# Mutations in an antibody Fv designed against a stress responsive A/B barrel domain protein

Target, a stress responsive A/B barrel domain protein: MTEQTRRSFLGRLAKGAALGGLLLLPGQPASAGSAKKGFIHQVYFWLRKPENEQDKARLLEGLRMLSKVKTIREYHIGVPAGATRDVVDASYAISWMLVFKDKAAQDAYQVDPIHLKFVEEYSALWSKVVVYDSIAVE

Starting Fv: VH: QVQLVQSGAEVKKPGASVKVSCKAFGYTSTPSLMHWVRQAPGQGLEWVGWIYLQFGKTNYAQKFQGRVTMTRDTSISTAYMELSRLRSDDTAVYYCARRDLYEGGKIIWGQGTMVTVSS VL: DIQMTQSPSSVSASVGDRVTIACRASESIGTFLNWYQQRPGKAPQLLIYAASYLASGVPSRFSGSGSGTDFTLTINSLQPEDFATYYCQQTGTTSYTFGGGTKLEIK

Predicted complex (target, then binder):
Amino acid sequence: MTEQTRRSFLGRLAKGAALGGLLLLPGQPASAGSAKKGFIHQVYFWLRKPENEQDKARLLEGLRMLSKVKTIREYHIGVPAGATRDVVDASYAISWMLVFKDKAAQDAYQVDPIHLKFVEEYSALWSKVVVYDSIAVE
Amino acid sequence: QVQLVQSGAEVKKPGASVKVSCKAFGYTSTPSLMHWVRQAPGQGLEWVGWIYLQFGKTNYAQKFQGRVTMTRDTSISTAYMELSRLRSDDTAVYYCARRDLYEGGKIIWGQGTMVTVSS
Amino acid sequence: DIQMTQSPSSVSASVGDRVTIACRASESIGTFLNWYQQRPGKAPQLLIYAASYLASGVPSRFSGSGSGTDFTLTINSLQPEDFATYYCQQTGTTSYTFGGGTKLEIK
């Protein structure tokens, strides 16, 4: 994805860190600040044919289409970074990371016509999908 | 393995309603569409509509708009299609179908439910 | 809803023949087109998705091609089990319209 999308993601995190100054006050609850830092939706795909470069290219094409859903605040399309430590699961083919404003924005993404088309037309390419959804605590 | 099992055959009079059920066995909690497709005797396939199982959003073919209602009960892994104001030309086998997210080159079909509308 | 026109409505052919079935959409659907095979008394089975991708377990004698509005299904060297009815289906919108079907009969 473009440098602008990366800058927007980092810029939002920096603003969250700046707002963390309010969280340094003694006795202040952190819960109000965490709700403003978004909802992260992380997806990992395993291809049915892991060595098939055309299938990988097809899935990337589908994710580029999917990135146009308007409720997405930021996104990252990735591959395993090459780390080999035991705790690193590098067995997936492609990662898909999304930042949303909140759960309602993620729910809207799930029913968006572009998302429905992605699932219907590209799901034959993968054998496994794992999803990690999270909300900020800081 | 996901399997789809539909309710049994129905005989109805014109003007009545029918509600067909489609129960999923196996892994069923993934976000996906459940489609309903019908086939009149000796005729082609006709798409009736879909329901998005996770959120209950529906979309119906224009021909059925106002006469069909699709619902689901996620607690028992069951989708429903109700067709009202039945006519003799609604006589058909009604299928539920969904994409197999773990066998991505496949669609899982129910066995079909024959609905006969006769006076 | 997009209209799908399938031709021919029936084909008579022999084992070993090559058969081509056409499907035309009333407006462009890109490559969002499925093909199904249906044997008498059975539910349909997905054969081709995204215009040209073979579904799991489908023999390589089946192939699909096309984009936009014009699509073809080709069966090379027909086998006895291939005598069935074939349907196209557009998936380019949220309405999933079928073609009228092509019945493939033994000559």

Heavy and light chain residues carry the prefixes H: and L:, target residues have none, and numbering is sequential along each chain. All structures and binding effects here are computed, not measured.

The site is largely helical, mixing hydrophobic residues (V111, L116) with charged ones (K117, E120, E121). In the starting model, CDR-H2 aromatics cover D107, Q110, V111 and L116, while H:L33 and H:R99 meet E120. The light chain contacts R58, K117, E121 and A124. Each mutant is built from and compared with the reference, the best design so far.

## Mutant 1

The predicted affinity of H:Y52->N/H:E103->Q comes out behind the starting design. H:Y52 hydrogen bonds to Q110 and lies against V111 and L116, whereas H:E103 only grazes R48. Asparagine is probably too small to cover the tyrosine's patch, although the mutant cannot be placed reliably on the target.

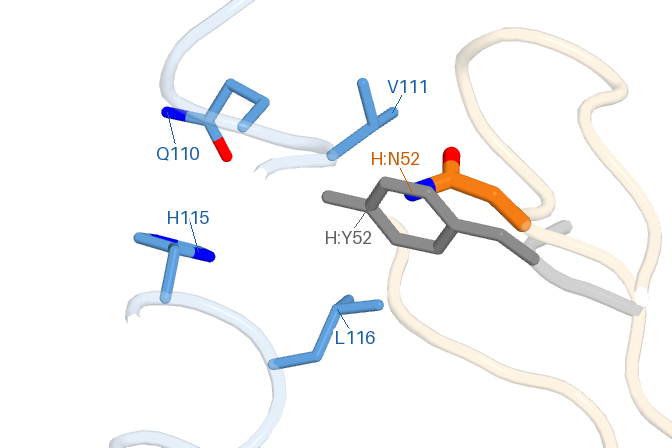
H:Y52->N near Q110, V111 and L116, with the old side chain gray, the new one orange and target residues blue. Throughout, dashed lines are the polar contacts of just the one model drawn; the text goes by what most predictions agree on, which may be fewer bonds.

## Mutant 2

Compared with the reference, H:W50->V/L:Y53->D is predicted to bind worse. The mutations remove the rings resting on L116 and R58, respectively. Aspartate could in principle pair with R58, but no dependable binding mode emerges, and lost aromatic packing may outweigh any attraction.

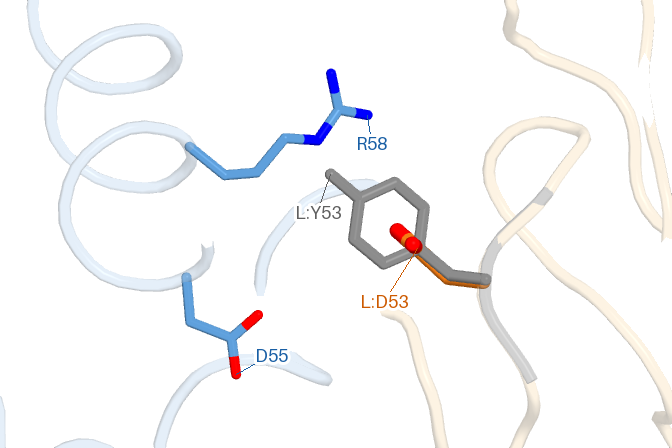
L:Y53->D near D55 and R58, overlaid on the reference pose.

## Mutant 3

The modelled interaction with the target suffers with H:Y52->N/H:E103->Q/H:G105->L/L:T31->S. The two additions to mutant 1 alter marginal contacts, H:G105 with A124 and L:T31 with R58. Placement is again uncertain, and the missing H:Y52 ring remains a plausible cause.

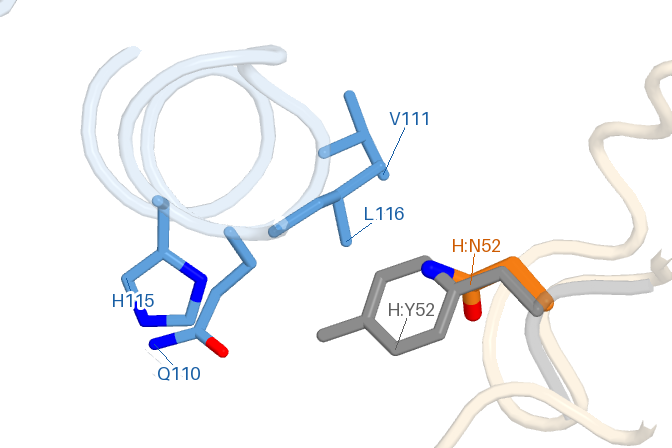
H:Y52->N near Q110, V111 and L116, overlaid on the reference pose.

## Mutant 4

In predicted affinity, H:S32->I/H:F55->Y/H:L101->I/L:G92->Y comes out ahead and becomes the reference. In CDR-H1, H:I32 reaches V119, a hydrophobic contact that serine lacks. H:Y55 keeps the phenylalanine's packing on D107, Q110 and V111 and adds a hydrogen bond to D107, a natural partner for a hydroxyl.

L:Y92 packs against K117 in place of glycine's backbone hydrogen bond, while H:I101 stays peripheral. The added contacts plausibly help, but the pose also shifts, and no single mutation can be credited.

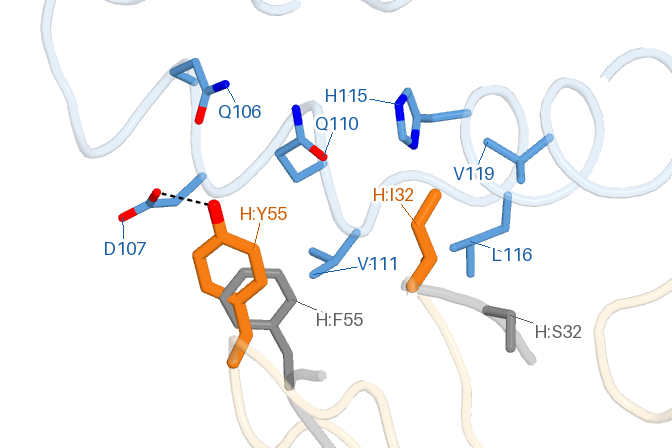
H:F55->Y and H:S32->I with D107, Q110, V111 and V119.

## Mutant 5

Binding of H:Y27->N/H:Y102->E/H:G105->T/L:Y49->L is computed to be far worse. In the reference, H:Y27 has no stable target contact, the H:Y102 backbone bonds to R6, and A124 rests against framework residue L:Y49 with H:G105 nearby. Losing a ring and enlarging the glycine could spoil the fit around A124, but there is no reliable complex to confirm this.

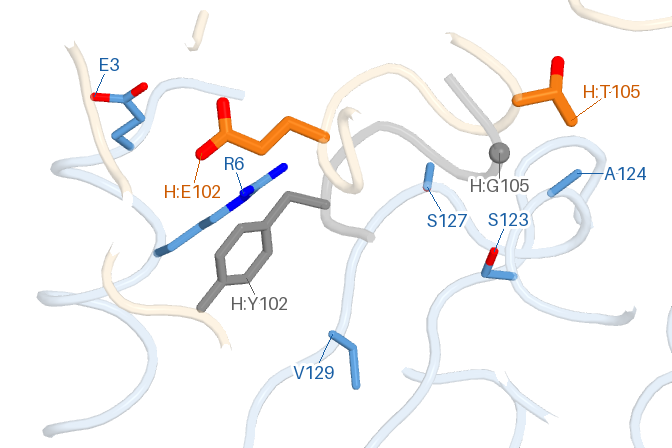
H:Y102->E and H:G105->T near R6, S123 and A124, overlaid on the reference pose.

## Mutant 6

The predicted interaction benefits greatly from H:Q54->E/L:T91->A, and both mutations are carried forward. Neither H:Q54 nor H:E54 engages the target steadily. In CDR-L3, alanine trades threonine's hydrogen bond to E121 for simple packing.

Elsewhere, H:H35 gains a hydrogen bond to E120, L:T31 gains one to R58, and L:F32 reaches Y122, while L:Y92 loses its packing on K117. The smaller side chain may let its neighbours settle around the two glutamates, though a contribution from H:E54 cannot be excluded.

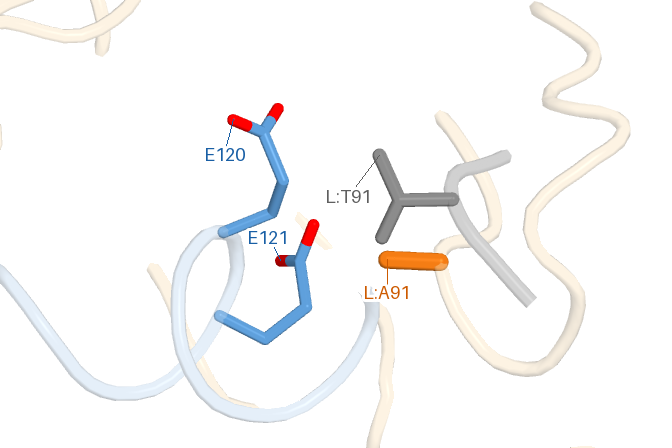
L:T91->A beside E120 and E121.

## Mutant 7

The expected affinity of H:I32->M/H:R99->K/H:G104->F/L:F32->V falls far behind the reference. H:M32 lets go of V119, and L:V32 touches E120 and E121 without the ring's reach to K117 and Y122. H:K99 replaces a bond to the E120 backbone with a salt bridge, and H:F104 presses on S123 and A124.

The pose shifts, and both H:L33 and H:H35 lose E120. The new contacts apparently fail to repay those displaced.

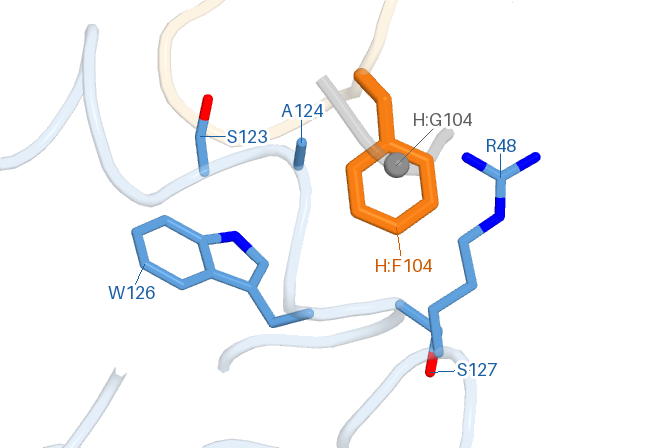
H:G104->F near S123, A124 and W126.

## Mutant 8

Against the reference, H:I107->L/L:T93->S is predicted to bind more weakly. Neither position contacts the target consistently, before or after these conservative changes. H:R99 even gains salt bridges to E120 and E121, so the contacts do not explain the result.

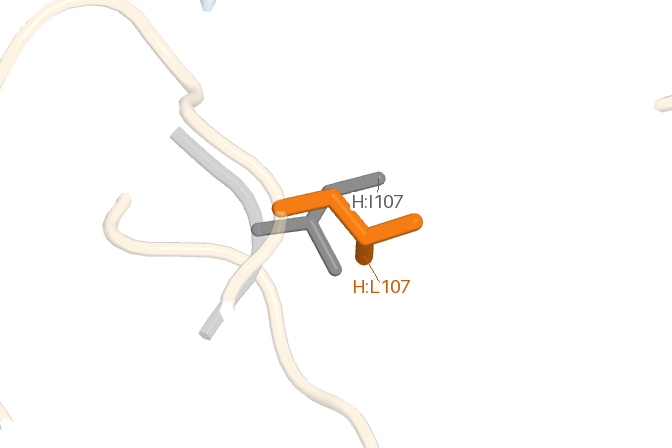
H:I107->L, with no target residue close enough to draw.

## Mutant 9

The computed interaction suffers badly with H:L33->H/H:Y52->V. H:H33 contacts L116 instead of E120, and H:V52 keeps L116 but gives up Q110 and V111. Although H:P31 picks up those two residues, H:W50 loses L116 and H:Y55 loses D107. The damage thus appears to spread across the CDR-H2 aromatic cluster.

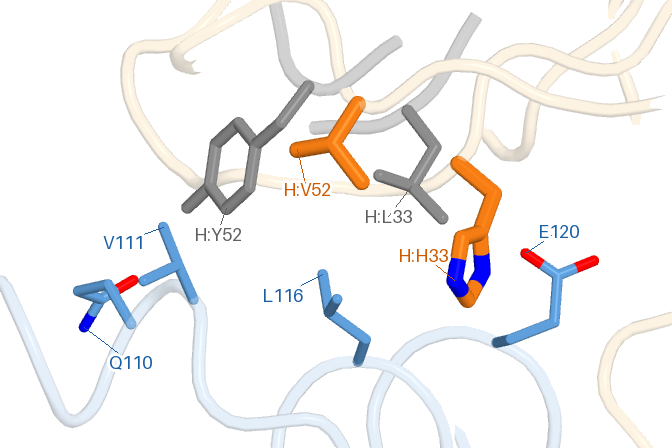
H:Y52->V and H:L33->H with Q110, V111, L116 and E120.

## Mutant 10

In modelled affinity, H:L33->H/H:Y55->H/H:G104->F/L:N34->L trails the reference by a wide margin. It has no trustworthy pose, so only the old contacts offer clues. Leucine cannot reproduce the hydrogen bond from L:N34 to E121, and the histidines may weaken the contacts of H:L33 with E120 and H:Y55 with D107. H:F104 also adds bulk near A124.

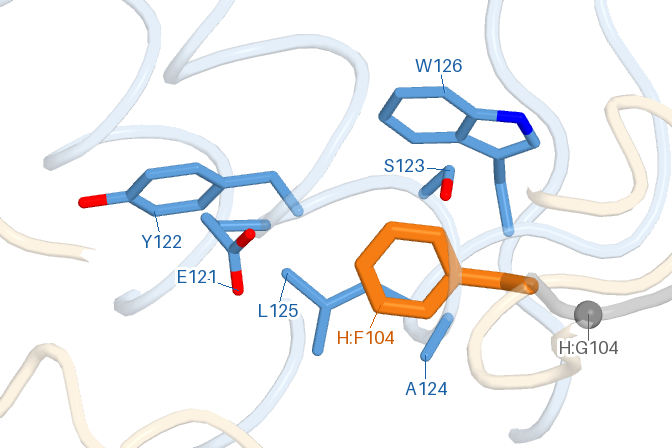
H:G104->F near S123, A124 and W126, overlaid on the reference pose.

## Mutant 11

Predicted binding of H:Y52->R/H:G105->L/L:A91->S/L:Y96->I is far poorer than that of the reference. A flexible cation replaces the ring over V111 and L116, and leucine adds bulk near S123. Both light chain mutations alter partners of E121, removing the L:Y96 hydrogen bond. With the binding geometry unresolved, any of these could contribute.

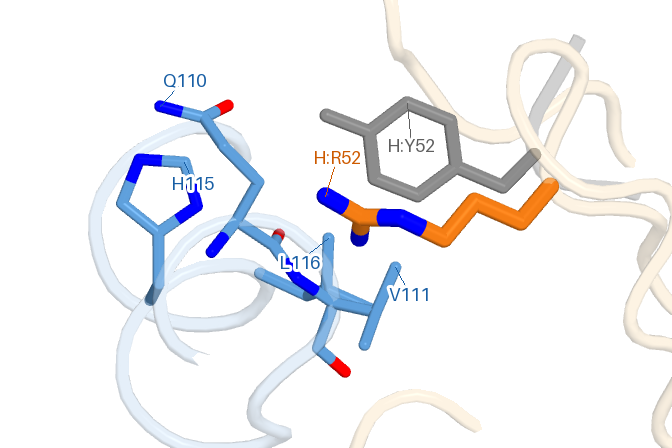
H:Y52->R near Q110, V111 and L116, overlaid on the reference pose.

## Mutant 12

The modelled interaction benefits from H:L53->P/H:D100->L/H:I107->L/L:Y96->P, which becomes the reference. The three heavy chain positions have no lasting target contact in either design. L:P96 gives up the tyrosine's hydrogen bond to E121, and those from H:K57 to V111 and L:T31 to R58 also disappear. Contacts do not account for the gain; the prolines might favor suitable loop shapes by restricting the backbone.

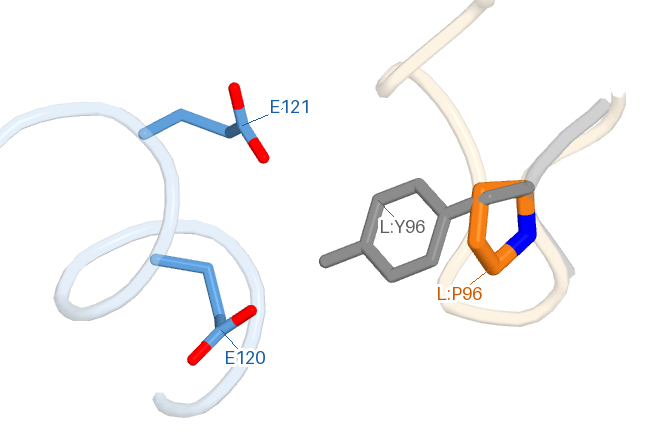
L:Y96->P near E120 and E121.

## Mutant 13

The computed affinity of H:K57->L/H:G104->V/L:Y53->M/L:S56->G comes out far behind. In the reference, H:K57 lies against V111, L:Y53 covers Q54 and R58, and L:S56 skims R48. The mutant's orientation is uncertain, but losing the ring or placing a branched valine near S123 and A124 could be costly.

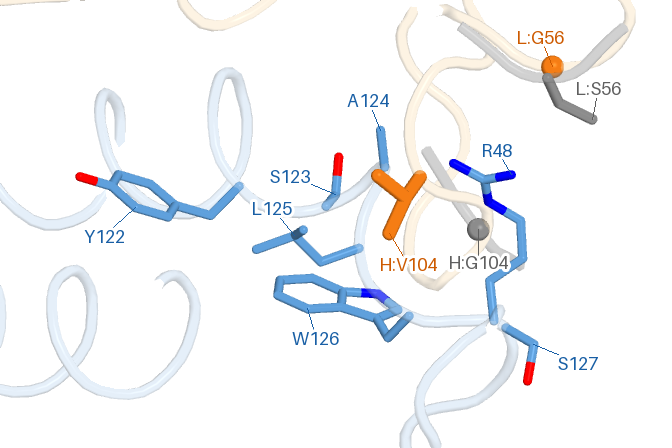
H:G104->V and L:S56->G near R48, S123 and A124, overlaid on the reference pose.

## Mutant 14

H:L33->H/H:G105->A/L:N34->H/L:T94->H is expected to bind much worse than the reference. Histidines replace H:L33 against L116 and E120, L:N34 bonded to E121, and L:T94 against P113, while H:A105 adds a methyl near A124. The rigid, polar rings may fit these positions poorly, though the modelled complex is too uncertain to tell.

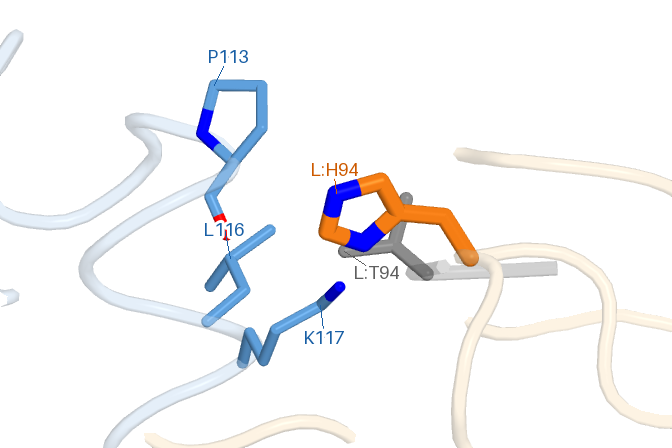
L:T94->H near P113, L116 and K117.

## Mutant 15

The predicted interaction suffers heavily with H:I32->S/H:I101->L/L:A91->T/L:T94->D. H:S32 only brushes V119, and H:L101 moves its packing from V119 and S123 to W126. L:D94 leaves P113, and L:F32 loses Y122. L:T91 forms hydrogen bonds to K117 and E121, but these seemingly cannot offset the lost nonpolar contact.

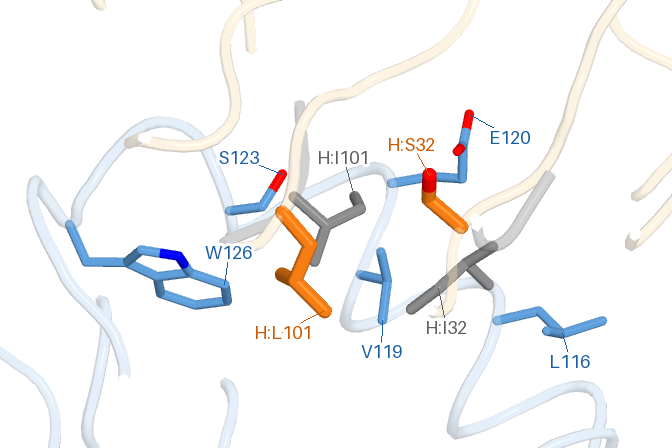
H:I101->L and H:I32->S with V119, S123 and W126.

## Mutant 16

In predicted affinity, H:I101->L/H:L107->I/L:A91->T/L:Y92->G falls far short of the reference. H:L101 keeps V119 and the backbone bond to W126 but loses S123. L:G92 preserves the backbone bond to K117, and H:I107 still lacks a steady contact. L:T91 gains a hydrogen bond to E121 as L:N34 loses its own, suggesting that threonine disturbs a better arrangement around this glutamate.

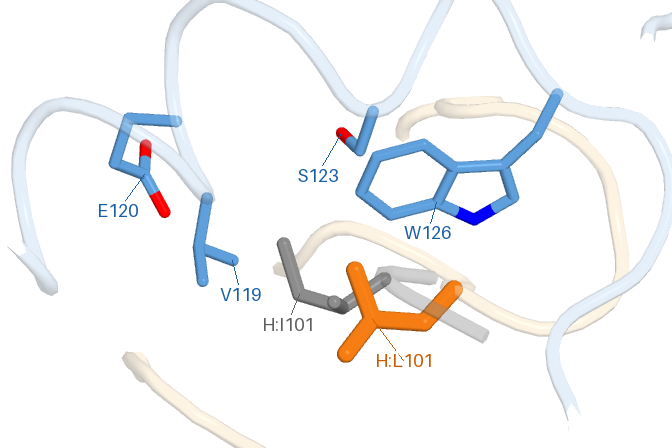
H:I101->L with V119, S123 and W126.

## Final design

Mutant 12 is the best overall, with predicted binding far better than the starting Fv. It combines the mutations introduced in mutants 4, 6 and 12.

Final Fv: VH: QVQLVQSGAEVKKPGASVKVSCKAFGYTSTPILMHWVRQAPGQGLEWVGWIYPEYGKTNYAQKFQGRVTMTRDTSISTAYMELSRLRSDDTAVYYCARRLIYEGGKLIWGQGTMVTVSS VL: DIQMTQSPSSVSASVGDRVTIACRASESIGTFLNWYQQRPGKAPQLLIYAASYLASGVPSRFSGSGSGTDFTLTINSLQPEDFATYYCQQAYTTSPTFGGGTKLEIK

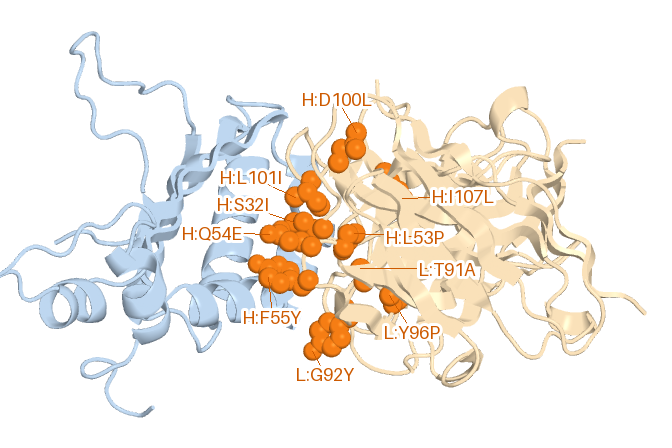
The final complex, with the target pale blue, the binder pale orange and side chains that differ from the start as orange spheres.

## What the target wants

Because mutations always come in groups, preferences at single positions are inferences. The predictions favor aromatics at H:W50, H:Y52 and H:Y55 over V111 and L116, with the tyrosines hydrogen bonding to Q110 and D107. They also favor aliphatic side chains at H:I32 and H:I101 against V119, and at H:L33 against L116 and E120.

Around E120 and E121, the preferred arrangement combines hydrogen bond donors (H:H35, H:R99, L:N34) with the small L:A91 and the ring of L:F32. L:Y49 and L:Y53 extend aromatic coverage to A124 and R58.

Predicted binding falls in every mutant that replaces H:Y52, puts histidine in place of H:L33, enlarges H:G104 or H:G105, or exchanges L:A91 for a hydroxyl-bearing residue. Overall, the predictions favor preserving this packing over adding hydrogen bonds or salt bridges at its expense.